Engineer: The target is the acyl-CoA thioesterase YciA from Paraburkholderia, possibly just one domain of it, and the starting design is a 65-residue minibinder.

Target: MPADTNPYGDIFGGWLVSQMDLAASAFASRHSGGRTVTAAIDAISFLRPVRVGDEVSVYASLLSVGRTSMSIAVEAWQRDRNSEDTQPVTKAKFTFVALDETGRPRPVQFQ

Starting design: MKKYILVVPVYFEGEGEKLKRLRNEELELIAYYYDEDDGVYVVVFETDNPNPEKLNRILEEAIKQ

A model of the two together, with the target as the first chain:
Amino acid sequence: MPADTNPYGDIFGGWLVSQMDLAASAFASRHSGGRTVTAAIDAISFLRPVRVGDEVSVYASLLSVGRTSMSIAVEAWQRDRNSEDTQPVTKAKFTFVALDETGRPRPVQFQ
Amino acid sequence: MKKYILVVPVYFEGEGEKLKRLRNEELELIAYYYDEDDGVYVVVFETDNPNPEKLNRILEEAIKQ
Repeated sequence: MPADTNPYGDIFGGWLVSQMDLAASAFASRHSGGRTVTAAIDAISFLRPVRVGDEVSVYASLLSVGRTSMSIAVEAWQRDRNSEDTQPVTKAKFTFVALDETGRPRPVQFQ
Repeated sequence: MKKYILVVPVYFEGEGEKLKRLRNEELELIAYYYDEDDGVYVVVFETDNPNPEKLNRILEEAIKQ
């Protein structure tokens, strides 16, 4: 479901999802032995609004490895240098497919 | 041992430079660059620490210096 339809100063959901994709892509390419592509994003939960100018940290970790794919958990957490609370703001599951040099799926060599 | 990737976009170059120079046993820097499309400096770490709250404190302390 689309999650970035707030028109009035709240963070662009697209921007946040792009940061989450960056983290998941870095995990996938670093640990799969090569080139990967995002195949799916699902199970997105927008837990708290994030506004333009808010700072976030994005954490990516492995959920599972299939033959040619990886499922990666991604969490965005708000960083707040002036308050006591660091809270998760969005969670999602990203699926990546490992690709060979011809662009076809290849087995994941998890490293 | 479980590995995590931590991506920290920051809006100010000074903050990015502080994170790039951070030396902490919990965090290994693996990339630093400017993302023109989003207007942010992106710092990428790898860590085996599963605790976002602890990692965020380390990041904030580094930025405050």

How does the binder sit?

Analyst: All the structures and binding outcomes here come from computation, not measurement. The binder's first strand runs along a target strand, with Ile5 and Val7 making backbone hydrogen bonds to the target's Ala60 and Val58. On one side, the binder's sheet meets the target helix carrying Gln19, Leu22, Phe27 and Arg30. On the other, its second helix lies across the target's Tyr59, Trp77 and Arg79.

Engineer: The first variant is I5W/L55H. Binder Ile5 rests against the target's Phe27, and Leu55 against its Tyr59. What happens?

Analyst: It is a poorer predicted binder, so the start remains the running best. Trp5 reaches further, to the target's Ala26, Arg30 and His31, but His55 only grazes Tyr59, and binder Val7 loses target Leu22. The bulky ring may displace the sheet, or the polar histidine may cover Tyr59 poorly.

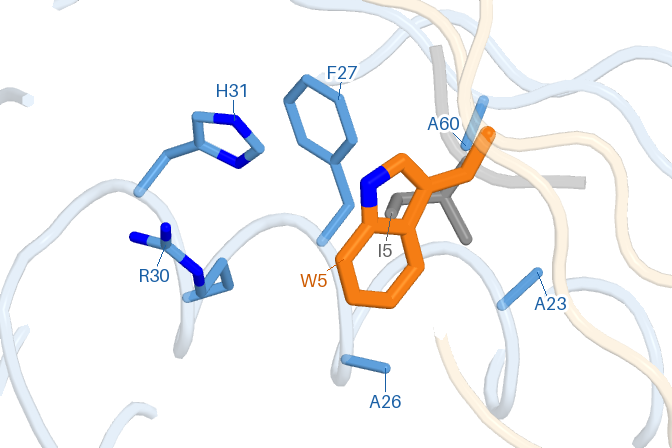
I5W near target Phe27, Arg30 and His31, with the old side chain gray, the new one orange and target residues blue. Here and below, any dashes link polar atoms that lie close in one sampled model; some don't hold up in repeat predictions, and the text doesn't count them.

Engineer: What about L6M/E46L? Binder Leu6 lies against target Ser57 and Tyr59, while Glu46 forms a salt bridge with target Arg30 and a hydrogen bond with His31.

Analyst: The pair is predicted to be very damaging, and no reliable binding arrangement emerges. Leucine cannot supply Glu46's charge, and flexible methionine may fit less snugly at position 6, but either mutation could be responsible.

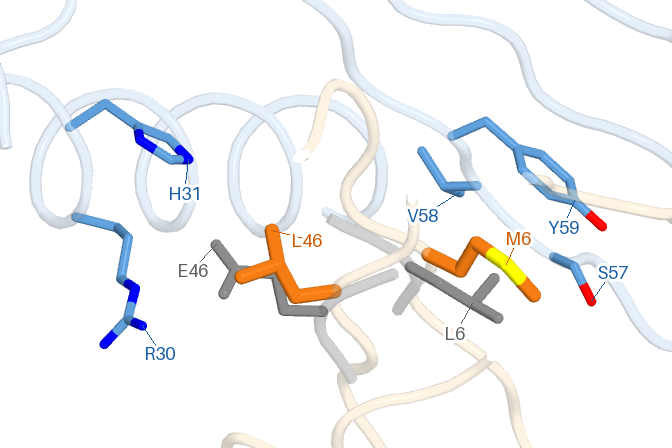
L6M/E46L with target Arg30, His31, Ser57 and Tyr59.

Engineer: Next is E60Q/K64R, in the second helix. Glu60 pairs with target Arg79 and touches Arg81, but lies near the similarly charged target Glu55. Lys64 just brushes Arg81.

Analyst: The modelled interface improves, and this becomes the running best. Gln60 lies against Arg79 and hydrogen-bonds to the target backbone at Asp80 and Ser83, while Arg64 forms a salt bridge with target Glu84. Binder Phe12 and Arg57 also gain contacts. Less repulsion and a better hold on this loop probably contribute, though the credit cannot be split between the mutations.

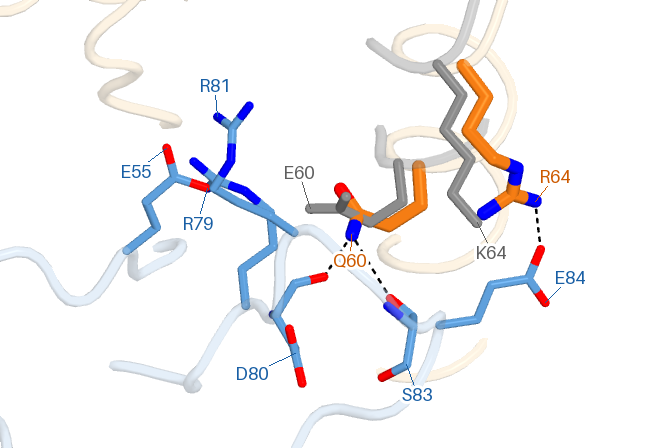
E60Q/K64R with target Glu55, Arg79, Asp80, Arg81, Ser83 and Glu84.

Engineer: Binder Phe12, in a loop, now leans on target Arg81. How does F12Y fare?

Analyst: It is predicted to be harmless, with no clear gain, and is not kept. Tyrosine leans on Arg81 too, so the ring they share seems sufficient and the hydroxyl adds little.

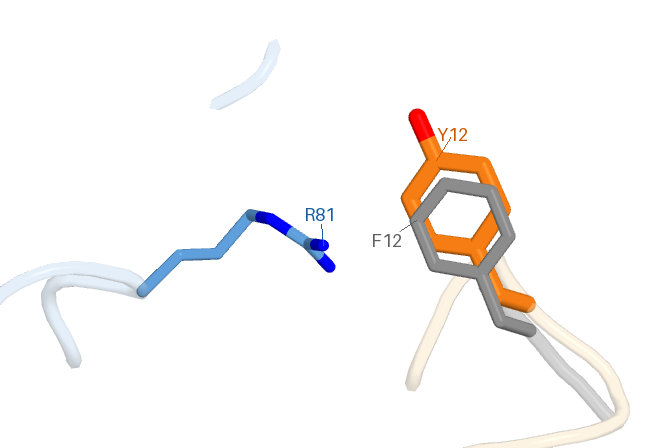
F12Y beside target Arg81.

Engineer: And L6R, replacing the leucine that sits against target Ser57 and Tyr59?

Analyst: The modelled interface deteriorates sharply, leaving no trustworthy placement for the binder. A long, charged side chain probably fits badly between the paired strands and the binder's helix, where leucine offers compact, nonpolar packing.

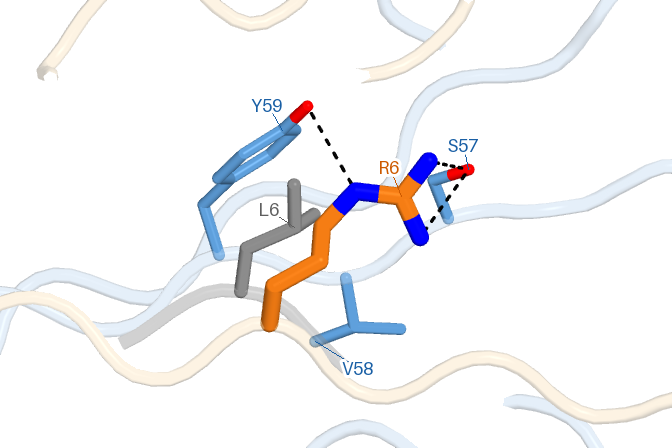
L6R with target Ser57, Val58 and Tyr59.

Engineer: E15D/Q60N shortens both side chains. Binder Glu15 makes a salt bridge to target Arg81, close to target Glu55, and Gln60 bonds to the backbone of the target's Asp80 and Ser83.

Analyst: That is a much poorer predicted binder, with no dependable docking. Each mutation keeps the functional group but removes a methylene, so lost reach is a plausible cause, at either position or both.

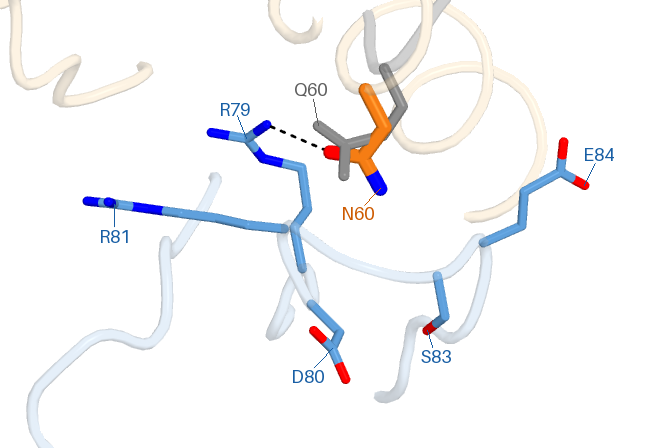
Q60N with target Arg79, Asp80, Arg81, Ser83 and Glu84.

Engineer: What does I5V do? The isoleucine touches target Phe27 and pairs through its backbone with Ala60.

Analyst: It is predicted to be harmful. Valine retains those interactions, and binder Gln60 even gains a hydrogen bond to target Arg79, so the contacts don't explain the decline. Perhaps the smaller side chain fills the space beside Phe27 less completely.

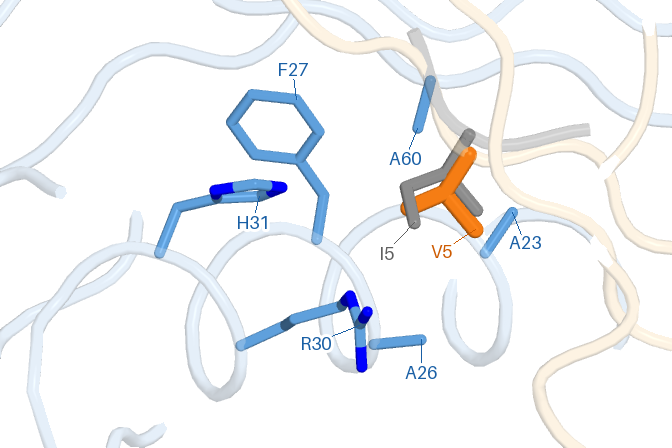
I5V with target Ala23, Ala26, Phe27, Arg30 and Ala60.

Engineer: Then Q60D, changing the glutamine that lies along target Arg79 and bonds to the loop beyond it?

Analyst: The modelled interface deteriorates. Asp60 makes a salt bridge with Arg79 but gives up the backbone hydrogen bonds, and binder Phe12 and Arg57 lose touch with target Arg81 and Glu84. Aspartate is shorter and cannot donate hydrogen bonds as an amide does, which suggests that holding the loop matters more here than pairing charges.

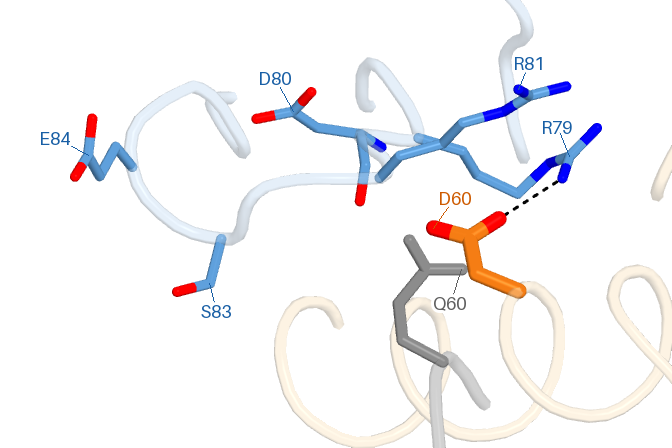
Q60D with target Arg79, Asp80, Ser83 and Glu84.

Engineer: Consider E15L/R57Y. Binder Glu15 has its salt bridge to target Arg81, and Arg57 rests against target Glu84.

Analyst: Together they are predicted to be severely harmful, and the binder finds no convincing position. Both mutations remove a charge complementary to the target loop, a likely cost. Glu15 has now changed in two much poorer variants, but never alone, so its importance remains an inference.

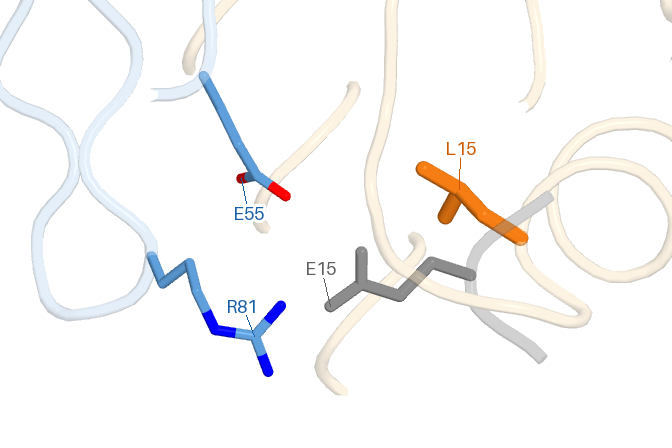
E15L laid onto the earlier design's pose, with target Glu55 and Arg81.

Engineer: Binder Pro9, on the first strand, nestles against target Gln19 and Val56, and its backbone hydrogen-bonds to Arg79. What comes of P9R?

Analyst: It is predicted to be highly damaging, with no credible complex. Arginine may be too large for this spot, and it would bring positive charge near the target's Arg79.

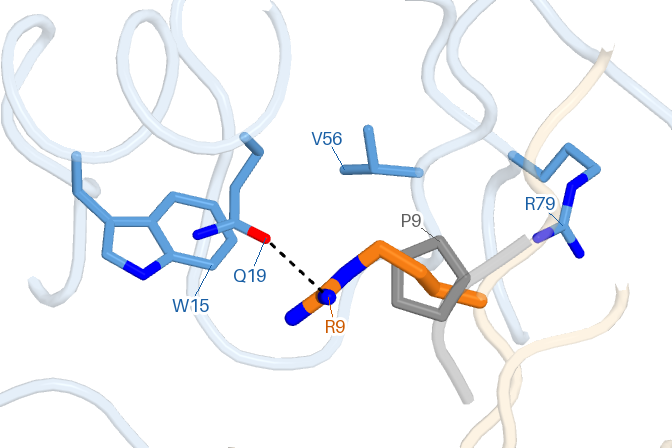
P9R with target Trp15, Gln19, Val56 and Arg79.

Engineer: And P9T, at that same proline between target Gln19 and Val56?

Analyst: This is a poorer predicted binder, though the drop is smaller than with arginine. Threonine adds backbone and side-chain hydrogen bonds to the backbone of Val56 and keeps the bond to Arg79. However, the close packing against Gln19 and Val56 goes, as do the contacts of binder Glu53 with target Thr86 and Arg57 with Glu84. Proline's compact, rigid ring apparently counts for more than extra hydrogen bonds.

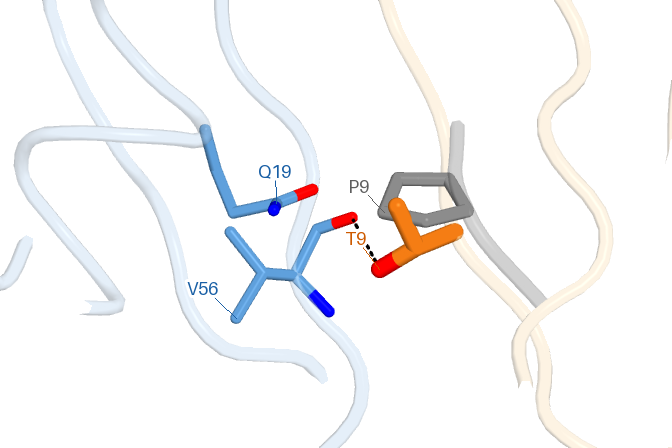
P9T with target Gln19 and Val56.

Engineer: Now P52F, in the second helix. This proline touches target Tyr59 and Trp77, with a backbone hydrogen bond to Tyr59.

Analyst: The mutation is predicted to be advantageous and joins the running best. Phe52 preserves those interactions and extends to target Glu75. Binder Arg64 gains hydrogen bonds to the backbone of target Asp80 and Arg81, although Phe12 leaves Arg81. The larger ring probably covers this aromatic patch more fully.

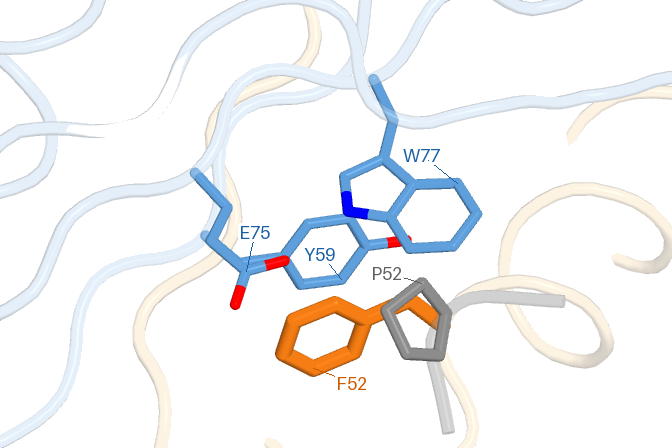
P52F with target Tyr59, Glu75 and Trp77.

Engineer: What about V40Q? Binder Val40, on the third strand, has no consistent contact with the target.

Analyst: It is predicted to be helpful and is carried forward as well. Gln40 hydrogen-bonds to the target's Trp15 and Gln19, and binder Gln60 picks up target Glu84 and the backbone of Asp85. Glutamine's length and amide likely let it reach polar groups that valine cannot use.

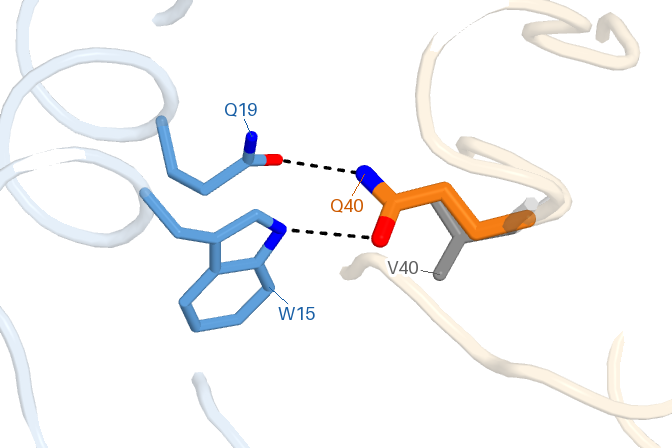
V40Q with target Trp15 and Gln19.

Engineer: I30L swaps one isomer for another on the second strand, where binder Ile30 lies against target Arg30.

Analyst: The modelled interface deteriorates greatly. Leu30 still touches Arg30, but elsewhere binder Glu15 loses its salt bridge to target Arg81, and binder Asp38 trades its hydrogen bond with target Gln19 for one with Trp15. The local contact doesn't account for this. Isoleucine's beta-branching favors strands, so leucine may subtly alter the sheet and how it sits.

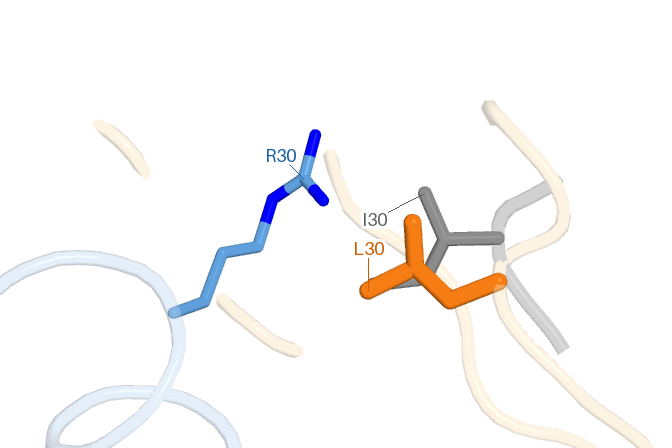
I30L beside target Arg30.

Engineer: How does L55V do, given that binder Leu55 presses against target Tyr59?

Analyst: It is a far poorer predicted binder, without a reliable bound arrangement. Valine is shorter and less suited to a helix, so it may both uncover Tyr59 and unsettle the binder. That fits the earlier variant in which His55 hardly reached Tyr59, although position 5 also changed there.

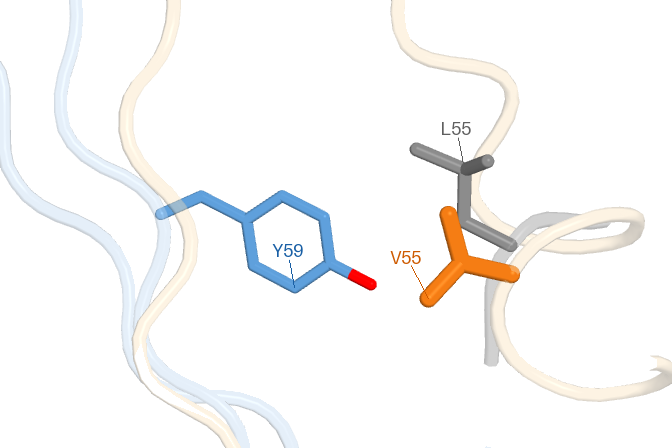
L55V beside target Tyr59.

Engineer: And Y11P? Binder Tyr11, in a loop, touches target Gly53 and hydrogen-bonds to its backbone.

Analyst: It is predicted to be tolerated, with essentially no change, so the running best stands. Pro11 touches target Met1 in place of Gly53, and binder Arg64 gains contact with target Ser83. Either the tyrosine contributes little or the new contacts compensate.

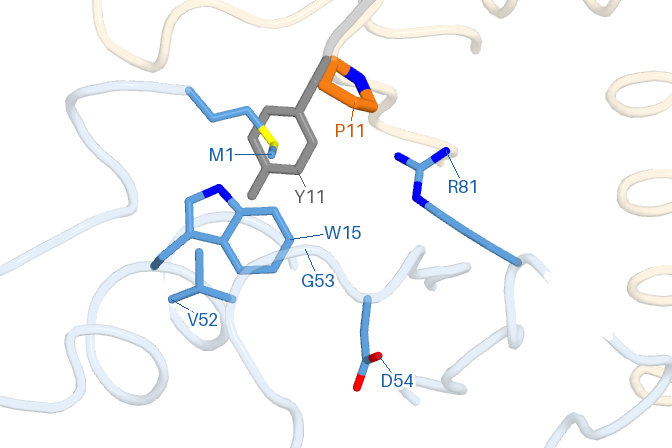
Y11P with target Met1, Trp15, Val52, Gly53 and Asp54.

Engineer: Which design is best overall?

Analyst: The one carrying V40Q/P52F/E60Q/K64R. It is a far better predicted binder than the start, and its interface is modelled with confidence.

Final design: MKKYILVVPVYFEGEGEKLKRLRNEELELIAYYYDEDDGQYVVVFETDNPNFEKLNRILQEAIRQ

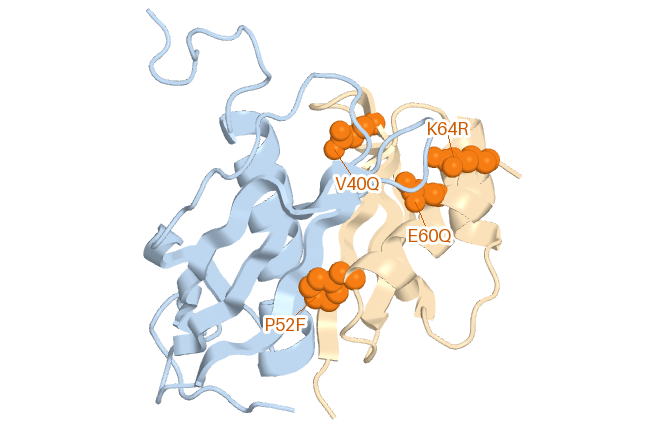
The final complex, with the target pale blue, the binder pale orange and the side chains that differ from the start as orange spheres.

Engineer: So what does this target want from a binder?

Analyst: The predictions favor a strand paired with the target's Val58 and Ala60, carrying closely fitting nonpolar side chains: Ile5, Leu6, Val7 and Pro9. The target's aromatic patch at Tyr59 and Trp77 suits a ring at binder position 52 and leucine at 55. Against the target helix, they favor Ile30 beside Arg30 and a long amide at binder position 40 for Trp15 and Gln19.

For the target stretch from Arg79 to Asp85, they favor long hydrogen-bond donors, Gln60 and Arg64, though these arrived together. Binder Glu15, Glu46 and Arg57 seem worth retaining, but each changed only alongside another mutation. Binder loop positions 11 and 12 tolerate the replacements tried.

The predictions argue against arginine at binder positions 6 or 9, aspartate at 60, and trading Pro9's packing for hydrogen bonds. Even conservative changes deserve caution, since valine at 5 or 55 and leucine at 30 all weaken predicted binding.